Target, an antitoxin from Actinomycetota (possibly just one domain of it): MNEKLDAISDQLRTISDDLADIAIEALREAIDDKEFSGKRPEVERRVTRARRAVDKAAGILNESPGPSSP

Starting binder, an antibody Fv: VH: QVQLVQSGAEVKKPGASVKLSCKASGYTSTKYAIHWVRQAPGQSLEWLGWINLESGETQYSQKFQDRVTITRDTSARTSYMELSSLRSGDTAVYFCARGIVKKYQSPFRYWGKGTLVTVSS VL: DIQMTQSPDSLAVSLGERATINCKSSQSLYIHGLGIYDVAWYQQKPGQPPKVLIYWESLPASGVPDRFSASGSGTDFTLTISSLQAADVAVYYCHQPESDDQTFGQGTKVEIK

Folding the sequences together gives this model.
Amino acid sequence: MNEKLDAISDQLRTISDDLADIAIEALREAIDDKEFSGKRPEVERRVTRARRAVDKAAGILNESPGPSSP
Amino acid sequence: QVQLVQSGAEVKKPGASVKLSCKASGYTSTKYAIHWVRQAPGQSLEWLGWINLESGETQYSQKFQDRVTITRDTSARTSYMELSSLRSGDTAVYFCARGIVKKYQSPFRYWGKGTLVTVSS
Amino acid sequence: DIQMTQSPDSLAVSLGERATINCKSSQSLYIHGLGIYDVAWYQQKPGQPPKVLIYWESLPASGVPDRFSASGSGTDFTLTISSLQAADVAVYYCHQPESDDQTFGQGTKVEIK
């Protein structure tokens, strides 16, 4: 069971890294545009939001059970 | 899952050339670049250059530009690095690594295991 | 060409104590459009390729423990391990990918005291 969860968590971290690279590309393209408004591109904002959700899912899979309270 | 698979160890004599390969698997985008980085025993990392696998565009280290050639085979998703006029100081582990192709490179998130090149008489 | 100079060359730290590694660039690495410095930090264990820890001055790569942090000001950059663990014994490199001729620092070996 834990080995399968670890494998899925590793896959989620790979997806998170791929999303981070897409966000980097979008930001760097925006600052290279001489008409850059200072506003983050829509695709970057969407990707960053998606990445946060993926990181949360990976974190949940790595949670240790807390001590029980009576 | 992204893997960079490098060719096997090489033993060469001074004055020879070596051509190393780095094959990307698990690739879903053509917008990544392959970087070549070497490390002599007990020394720091030295960047050699990069290639855009899609376009073939390259950038070379000024130190190595006269001796290094980086090429690619797009259909095989493979980069090659050739270093000519080998000398004993070229003995090193040669890594490939993946970054994005944009001007302001991303971190190198994926690395090959490295290829040892030994140059000896 | 941008030189990256690390200090110290080696560092011995007791388990659970703070380790601090410094890196100095010969030129600015500031990205004006983003308000950050383009500096990355790599960890390398014997017989392994480097592993990215932190990029763009302070952003951790996925899966990097919270005890790793980095910051910068001007041309001075710092990697901190807040509570050293046995798994952190490695050589650490700073890296600038900003110029056309990318460079790494000479490395800092971290050991357990």
């Amino acid at each position: 069971m834990n080995e399968k969860l670890d494998a899925i968590s590793d896959q989620l971290r790979t997806i998170s890294d791929d999303l981070a690279d897409i966000a980097i590309e979008a930001l760097r393209e925006a600052i290279d545009d001489k008409e850059f408004s200072g506003k983050r591109p829509e695709v970057e904002r969407r990707v960053t939001r998606a990445r946060r959700a993926v990181d949360k899912a990976a974190g949940i899979l790595n949670e240790s059970p807390g001590p029980s309270s009576p | 899952q992204v893997q960079l698979v490098q060719s096997g160890a090489e033993v060469k004599k001074p004055g020879a050339s070596v051509k190393l390969s780095c094959k990307a698997s698990g690739y879903t985008s053509t917008k990544y670049a392959i970087h070549w980085v070497r490390q002599a025993p007990g020394q720091s990392l030295e960047w050699l250059g990069w290639i855009n696998l899609e376009s073939g565009e390259t950038q070379y280290s000024q130190k190595f530009q006269d001796r290094v050639t980086i090429t690619r085979d797009t259909s095989a998703r493979t980069s090659y690095m050739e270093l000519s006029s080998l000398r004993s100081g070229d003995t090193a582990v040669y890594f490939c690594a993946r970054g994005i192709v944009k001007k302001y490179q991303s971190p190198f998130r994926y690395w090959g295991k490295g290829t040892l090149v030994t140059v000896s008489s | 060409d941008i030189q990256m100079t690390q200090s110290p060359d080696s560092l011995a730290v007791s388990l659970g104590e703070r380790a601090t590694i410094n890196c100095k660039s010969s030129q600015s690495l500031y990205i004006h459009g983003l308000g950050i410095y383009d500096v990355a930090w790599y960890q390398q264990k014997p017989g392994q390729p480097p592993k990215v820890l932190i990029y763009w001055e302070s952003l951790p790569a996925s899966g990097v423990p919270d005890r790793f942090s980095a910051s910068g000001s001007g041309t001075d950059f710092t990697l901190t391990i807040s509570s050293l663990q046995a798994a952190d014994v490695a050589v650490y490199y700073c890296h600038q990918p900003e110029s056309d001729d990318q460079t790494f620092g000479q490395g800092t070996k971290v050991e357990i005291k």

The site is a helical surface where acidic D17, D18 and D21 lead into hydrophobic I24, L27 and I31, with R28 alongside. Those are target residues; binder residues carry HC (heavy chain) or LC (light chain), numbered sequentially along each. Initially, HC R98 pairs with D18, HC R109 with D21, and LC D38 and LC E98 with R28, while HC I100, LC L34 and LC W56 cover the hydrophobic patch. Every structure and outcome here is computed, and none is measured. The parent sequence means the best design so far.

In trial 1, predicted binding after HC Y104→H / HC S106→R / LC Y55→F is reduced. HC Y104 packs against R28 and makes a backbone hydrogen bond with it, while the other two only graze the target. The variant cannot be placed reliably, so repulsion between the new arginine and R28 is only a guess.

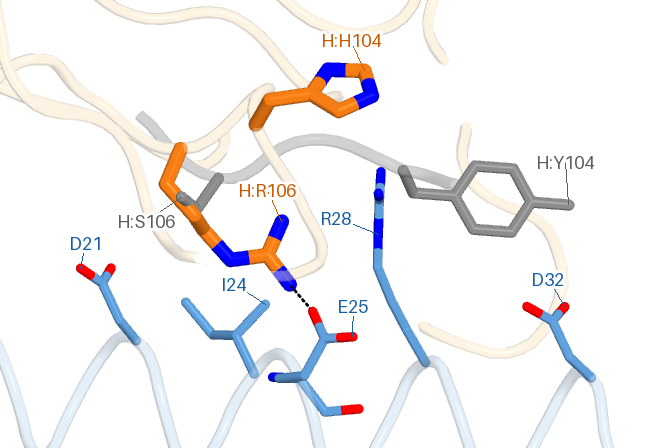
HC S106→R / HC Y104→H near target D21, I24, E25, R28 and D32, with old side chains gray, new ones orange and target residues blue. Here and below, any dashes link polar atoms that lie close in one sampled model; the description keeps to bonds found in a majority of the models.

The takeaway for trial 2, HC K102→R / HC R109→Y / HC Y110→F: modelled binding deteriorates sharply. HC K102 has no stable contact and HC Y110 just brushes T14 and D17, but HC R109 forms a salt bridge with D21 that tyrosine cannot replace. That is the likeliest cost, though no dependable complex emerges.

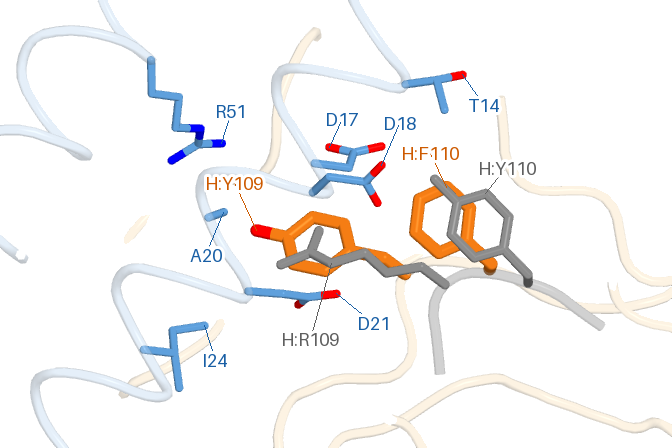
HC R109→Y / HC Y110→F near target D17, D18 and D21.

Following trial 3, HC Q105→L / HC S106→D / LC G33→K, predicted affinity increases greatly. All three positions go from glancing contact to real engagement as the pose shifts. HC L105 packs against L27 and I31, HC D106 pairs with R28, and LC K33 lies against I31 and hydrogen-bonds to the backbone of I31 and K39. HC R98 also gains a bridge to D21. Grease meets grease and acid meets base, though the credit cannot be divided. This becomes the parent sequence.

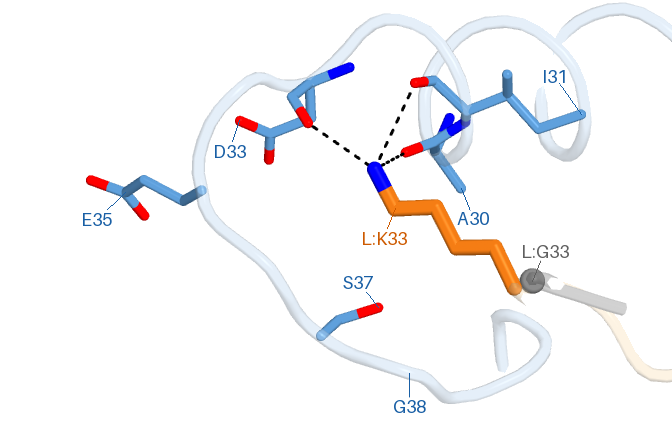
LC G33→K near target I31, D33, E35 and G38, with the old binder laid onto the new pose.

With HC P107→F / LC L34→I in trial 4, the Fv is predicted to bind more loosely. LC I34 keeps the leucine's contacts with L27 and I31, adding A30 and a backbone bond to R40. HC F107, however, loses the proline's packing against I24. Proline may also help shape CDR-H3, making its removal the more plausible cost.

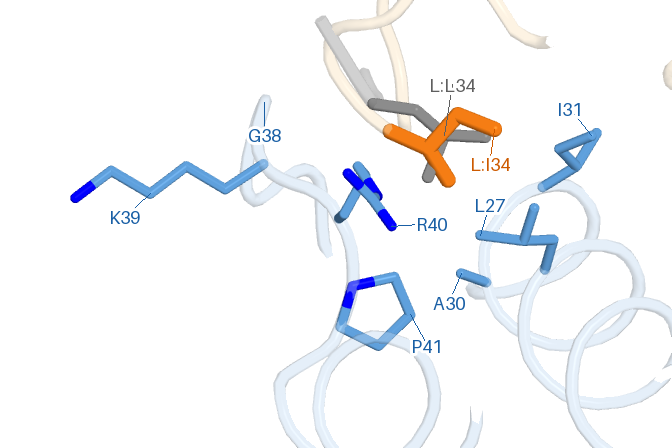
LC L34→I near target L27, A30, I31 and R40.

Trial 5, LC I31→L / LC I36→V / LC Y55→K, is likely much looser than the parent sequence, according to the prediction. LC I36 packs against R40, which the shorter valine may not reach. LC I31 skims target I31, and LC Y55 skims A20 and R51, where lysine could be repelled. Without a trustworthy pose, these remain guesses.

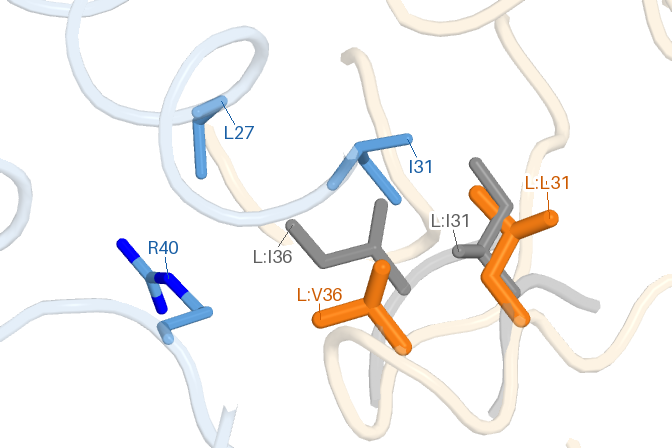
LC I36→V / LC I31→L near target L27, I31 and R40.

Under trial 6, HC R109→F / HC Y110→I / LC K33→S, the interface is expected to become far weaker. The new side chains cannot reproduce the HC R109 bridge to D21, the HC Y110 hydrogen bond to D17, or the long reach of LC K33 to I31. Any of these could matter, and the variant finds no convincing placement.

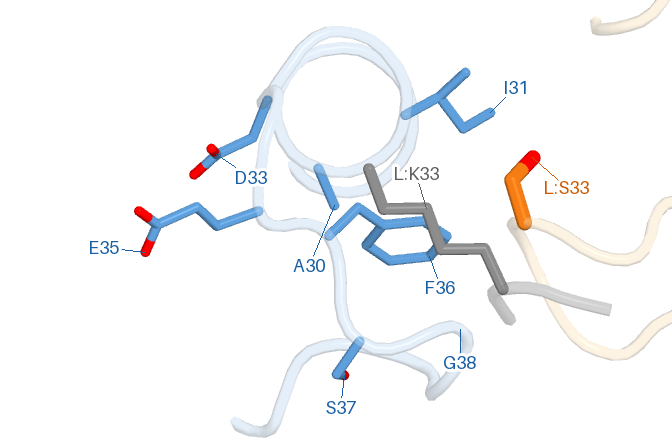
LC K33→S near target I31, D33, E35 and G38.

In trial 7, computed binding after HC R109→E / LC L34→Y / LC I36→V is greatly reduced. Glutamate replaces the partner of D21 with a like charge, while the light-chain changes alter residues packing against L27, I31 and R40. Charge reversal is the obvious suspect, but the pose is too uncertain to confirm it.

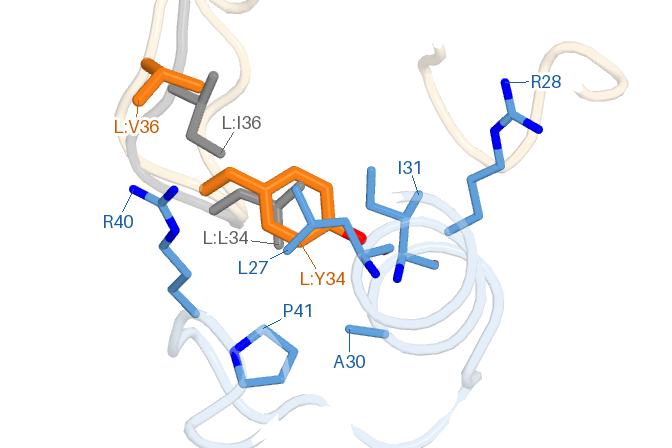
LC L34→Y / LC I36→V near target L27, I31 and R40, with the variant laid onto the earlier pose.

For trial 8, HC Y104→R / LC L34→F / LC L59→V, the takeaway is that predicted binding deteriorates. LC F34 spreads beyond L27 and I31 to A30 and K39 through P41. Meanwhile HC R104 loses the tyrosine's hydrogen bond to D32, LC V59 slackens the packing against T48, and LC K33 loses its bond to the I31 backbone. Broader coverage apparently fails to offset those losses.

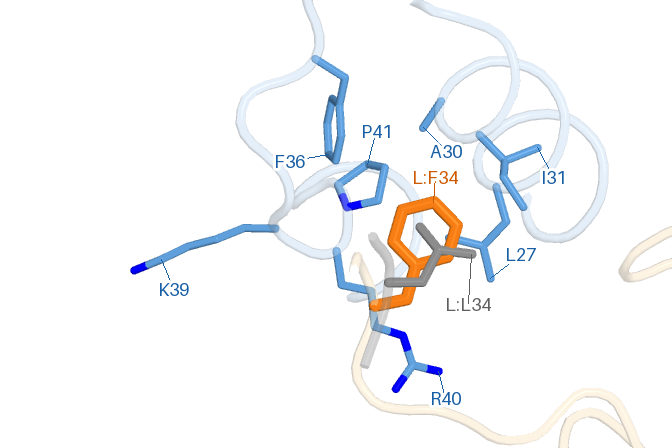
LC L34→F near target L27, I31, R40 and P41.

Modelled affinity following trial 9, HC D106→S / LC P97→D, decreases. Returning to serine gives up the salt bridge and packing with R28, while LC position 97 makes no steady contact either way. This supports an acid facing R28, although losing the proline could disturb CDR-L3 indirectly.

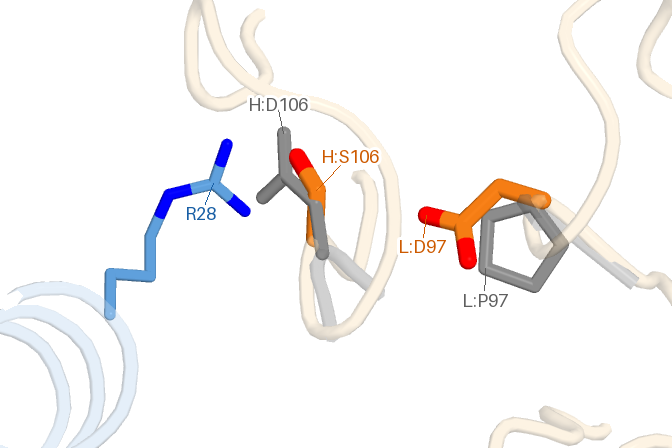
HC D106→S / LC P97→D with target R28.

As for trial 10, HC I100→P / HC D106→E / LC Y55→D, the Fv is predicted to bind far more loosely. HC E106 still pairs with R28, but the longer acid also comes close to D21. HC P100 gives up packing against D21 and I24. LC D55 gains a bridge to R51, yet HC R109 now sits near that same arginine, and LC L59 and LC P60 lose contacts with T48 and R51. The like-charge encounters may outweigh the new pair.

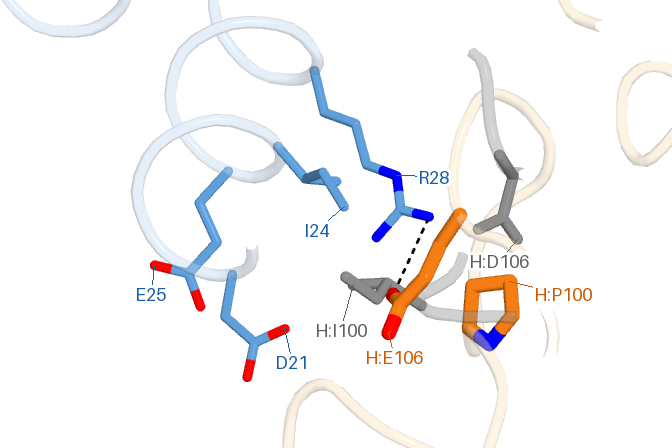
HC D106→E / HC I100→P near target D21, I24, E25 and R28.

The prediction for trial 11, HC P107→Q / HC Y110→F / LC P60→F, is a binder likely looser than the parent sequence. HC Q107 still packs against I24, but HC F110 lacks the hydroxyl that bonds to D17. LC F60 keeps the backbone bond to R51 while trading R52 for I24. Removing two prolines may also relax the loops.

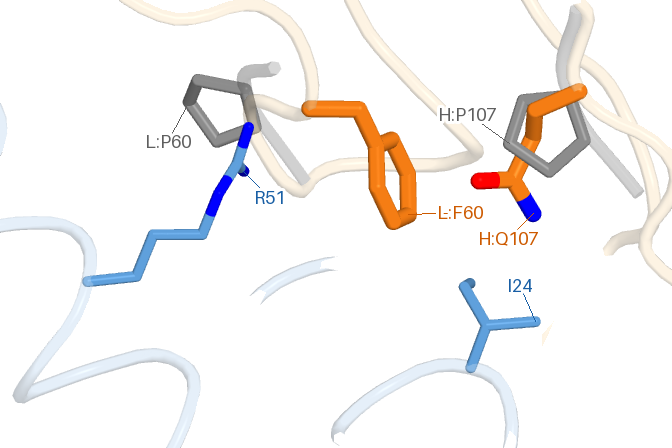
LC P60→F / HC P107→Q near target I24 and R51, with the old binder laid onto the new pose.

Under trial 12, HC A33→G / LC E98→F, the interface is expected to become stronger. Neither position contacts the target steadily before or after, since the original bridge from LC E98 to R28 is already gone. The contacts do not explain this gain. Both changes enter the parent sequence.

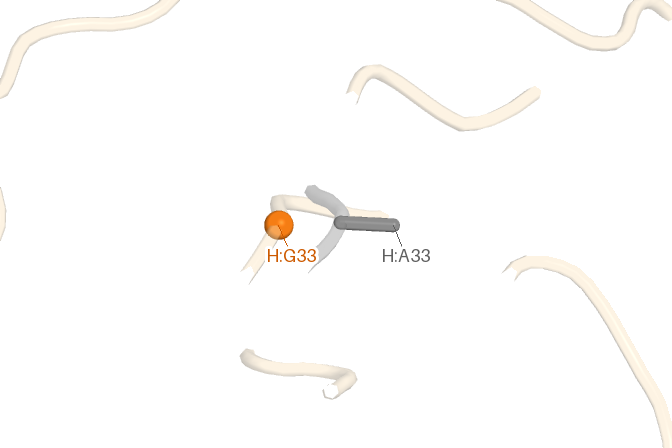
HC A33→G, with no target residue close enough to draw.

In trial 13, predicted binding after LC L59→E / LC Q102→L is about unchanged. LC E59 swaps packing against T48 for salt bridges to R51 and R52, while LC position 102 stays out of contact. Elsewhere, backbone bonds to G38 and R40 appear, but an HC R109 bridge to D17 goes. The exchanges seem to cancel, and the parent sequence stays.

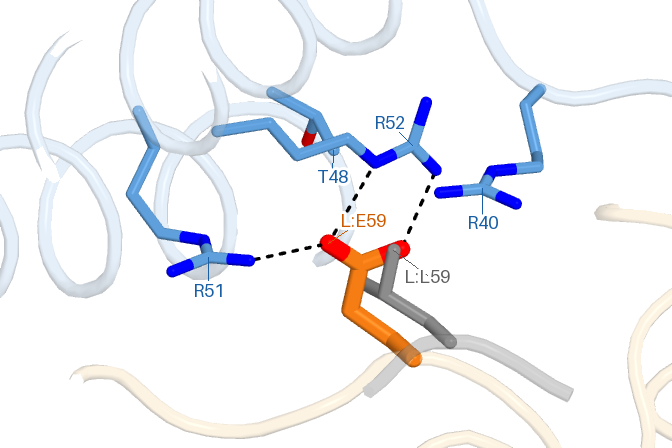
LC L59→E near target R40, T48, R51 and R52.

The takeaway for trial 14, HC K103→P / LC D101→P / LC Q102→L: computed binding holds roughly steady. HC P103 packs against R28 and I31, where lysine only grazes R28, and the light-chain positions remain off the interface. However, HC I100 loses D21, HC Y104 loses R28, and HC R109 loses its D17 bridge, perhaps offsetting the gain. Nothing is carried forward.

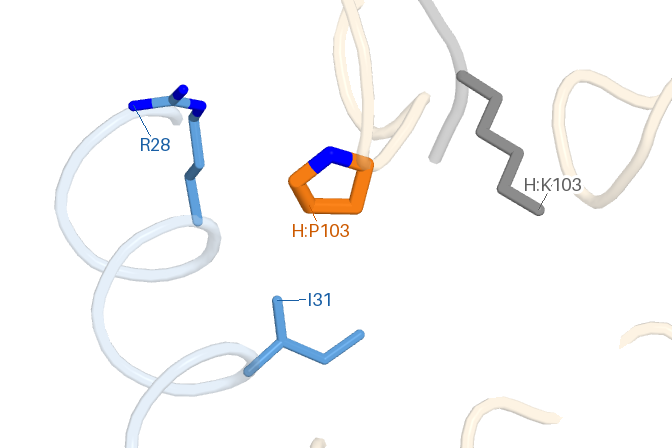
HC K103→P near target R28 and I31, with the old binder laid onto the new pose.

Following trial 15, HC S29→F / HC I100→G / HC Y104→G, predicted affinity increases. The glycines surrender packing against D21 and I24, and against R28 and I31, respectively, and HC position 29 has no steady contact either way. HC Y110 also lets go of D17. In return, HC D106 regains its R28 bridge, HC P107 regains I24, and LC H32 reaches F36. Glycine may let CDR-H3 settle in a way that the earlier proline, histidine and arginine cannot. All three changes join the parent sequence.

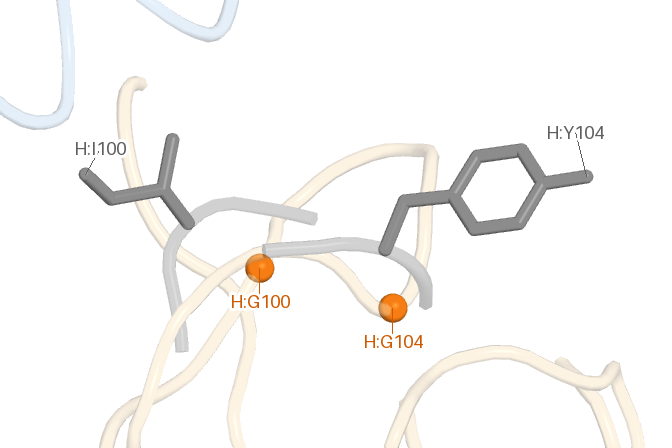
HC I100→G / HC Y104→G, with the old binder laid onto the new pose and no target residue close enough to draw.

With HC Y32→N / HC R109→K / LC K33→H in trial 16, the Fv is predicted to bind much more loosely. HC N32 loses the tyrosine's packing and hydrogen bond with E25. HC K109 keeps the D17 bridge but drops D21, suggesting that charge alone cannot replace arginine's broad head group. LC H33 retains the G38 backbone bond but loses the lysine's packing against I31 and F36 and its bonds to the backbone of I31, D33 and E35.

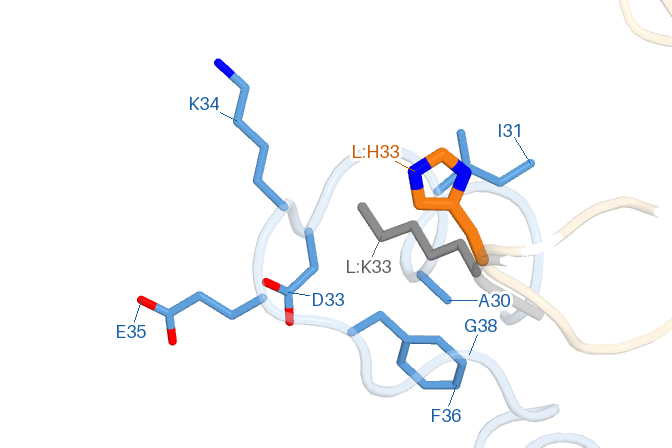
LC K33→H near target I31, D33, E35, F36 and G38.

The best design comes from trial 15 and combines HC S29→F / HC A33→G / HC I100→G / HC Y104→G / HC Q105→L / HC S106→D / LC G33→K / LC E98→F. It is predicted to bind far better than the start, with a confidently modelled interface.

Final sequence: VH: QVQLVQSGAEVKKPGASVKLSCKASGYTFTKYGIHWVRQAPGQSLEWLGWINLESGETQYSQKFQDRVTITRDTSARTSYMELSSLRSGDTAVYFCARGGVKKGLDPFRYWGKGTLVTVSS VL: DIQMTQSPDSLAVSLGERATINCKSSQSLYIHKLGIYDVAWYQQKPGQPPKVLIYWESLPASGVPDRFSASGSGTDFTLTISSLQAADVAVYYCHQPFSDDQTFGQGTKVEIK

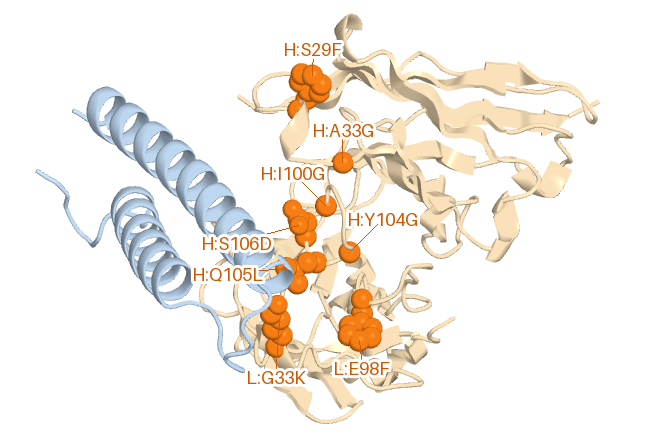
The whole final complex, with the target pale blue, the binder pale orange and side chains that differ from the start as orange spheres.

So what does this target want? Bearing in mind that changes are only tested in groups, the predictions favor arginines at HC 98 and HC 109 facing the D17/D21 acids, and a short acid at HC 106 facing R28. They favor hydrophobic cover for I24, L27 and I31 from HC L105, HC P107, LC L34 and LC W56. At the edges, they favor HC Y32 against E25 and a long lysine at LC 33 bonding to the target's backbone around I31 to E35. Glycine suits HC 100 and HC 104, at least in combination.

The predictions discourage replacing HC R109, LC K33 or LC Y55, since every variant doing so fares worse, and crowding like charges near D21 or R51. Extra bulk at LC 34 and new salt bridges to R51 bring no net predicted gain in the combinations tried.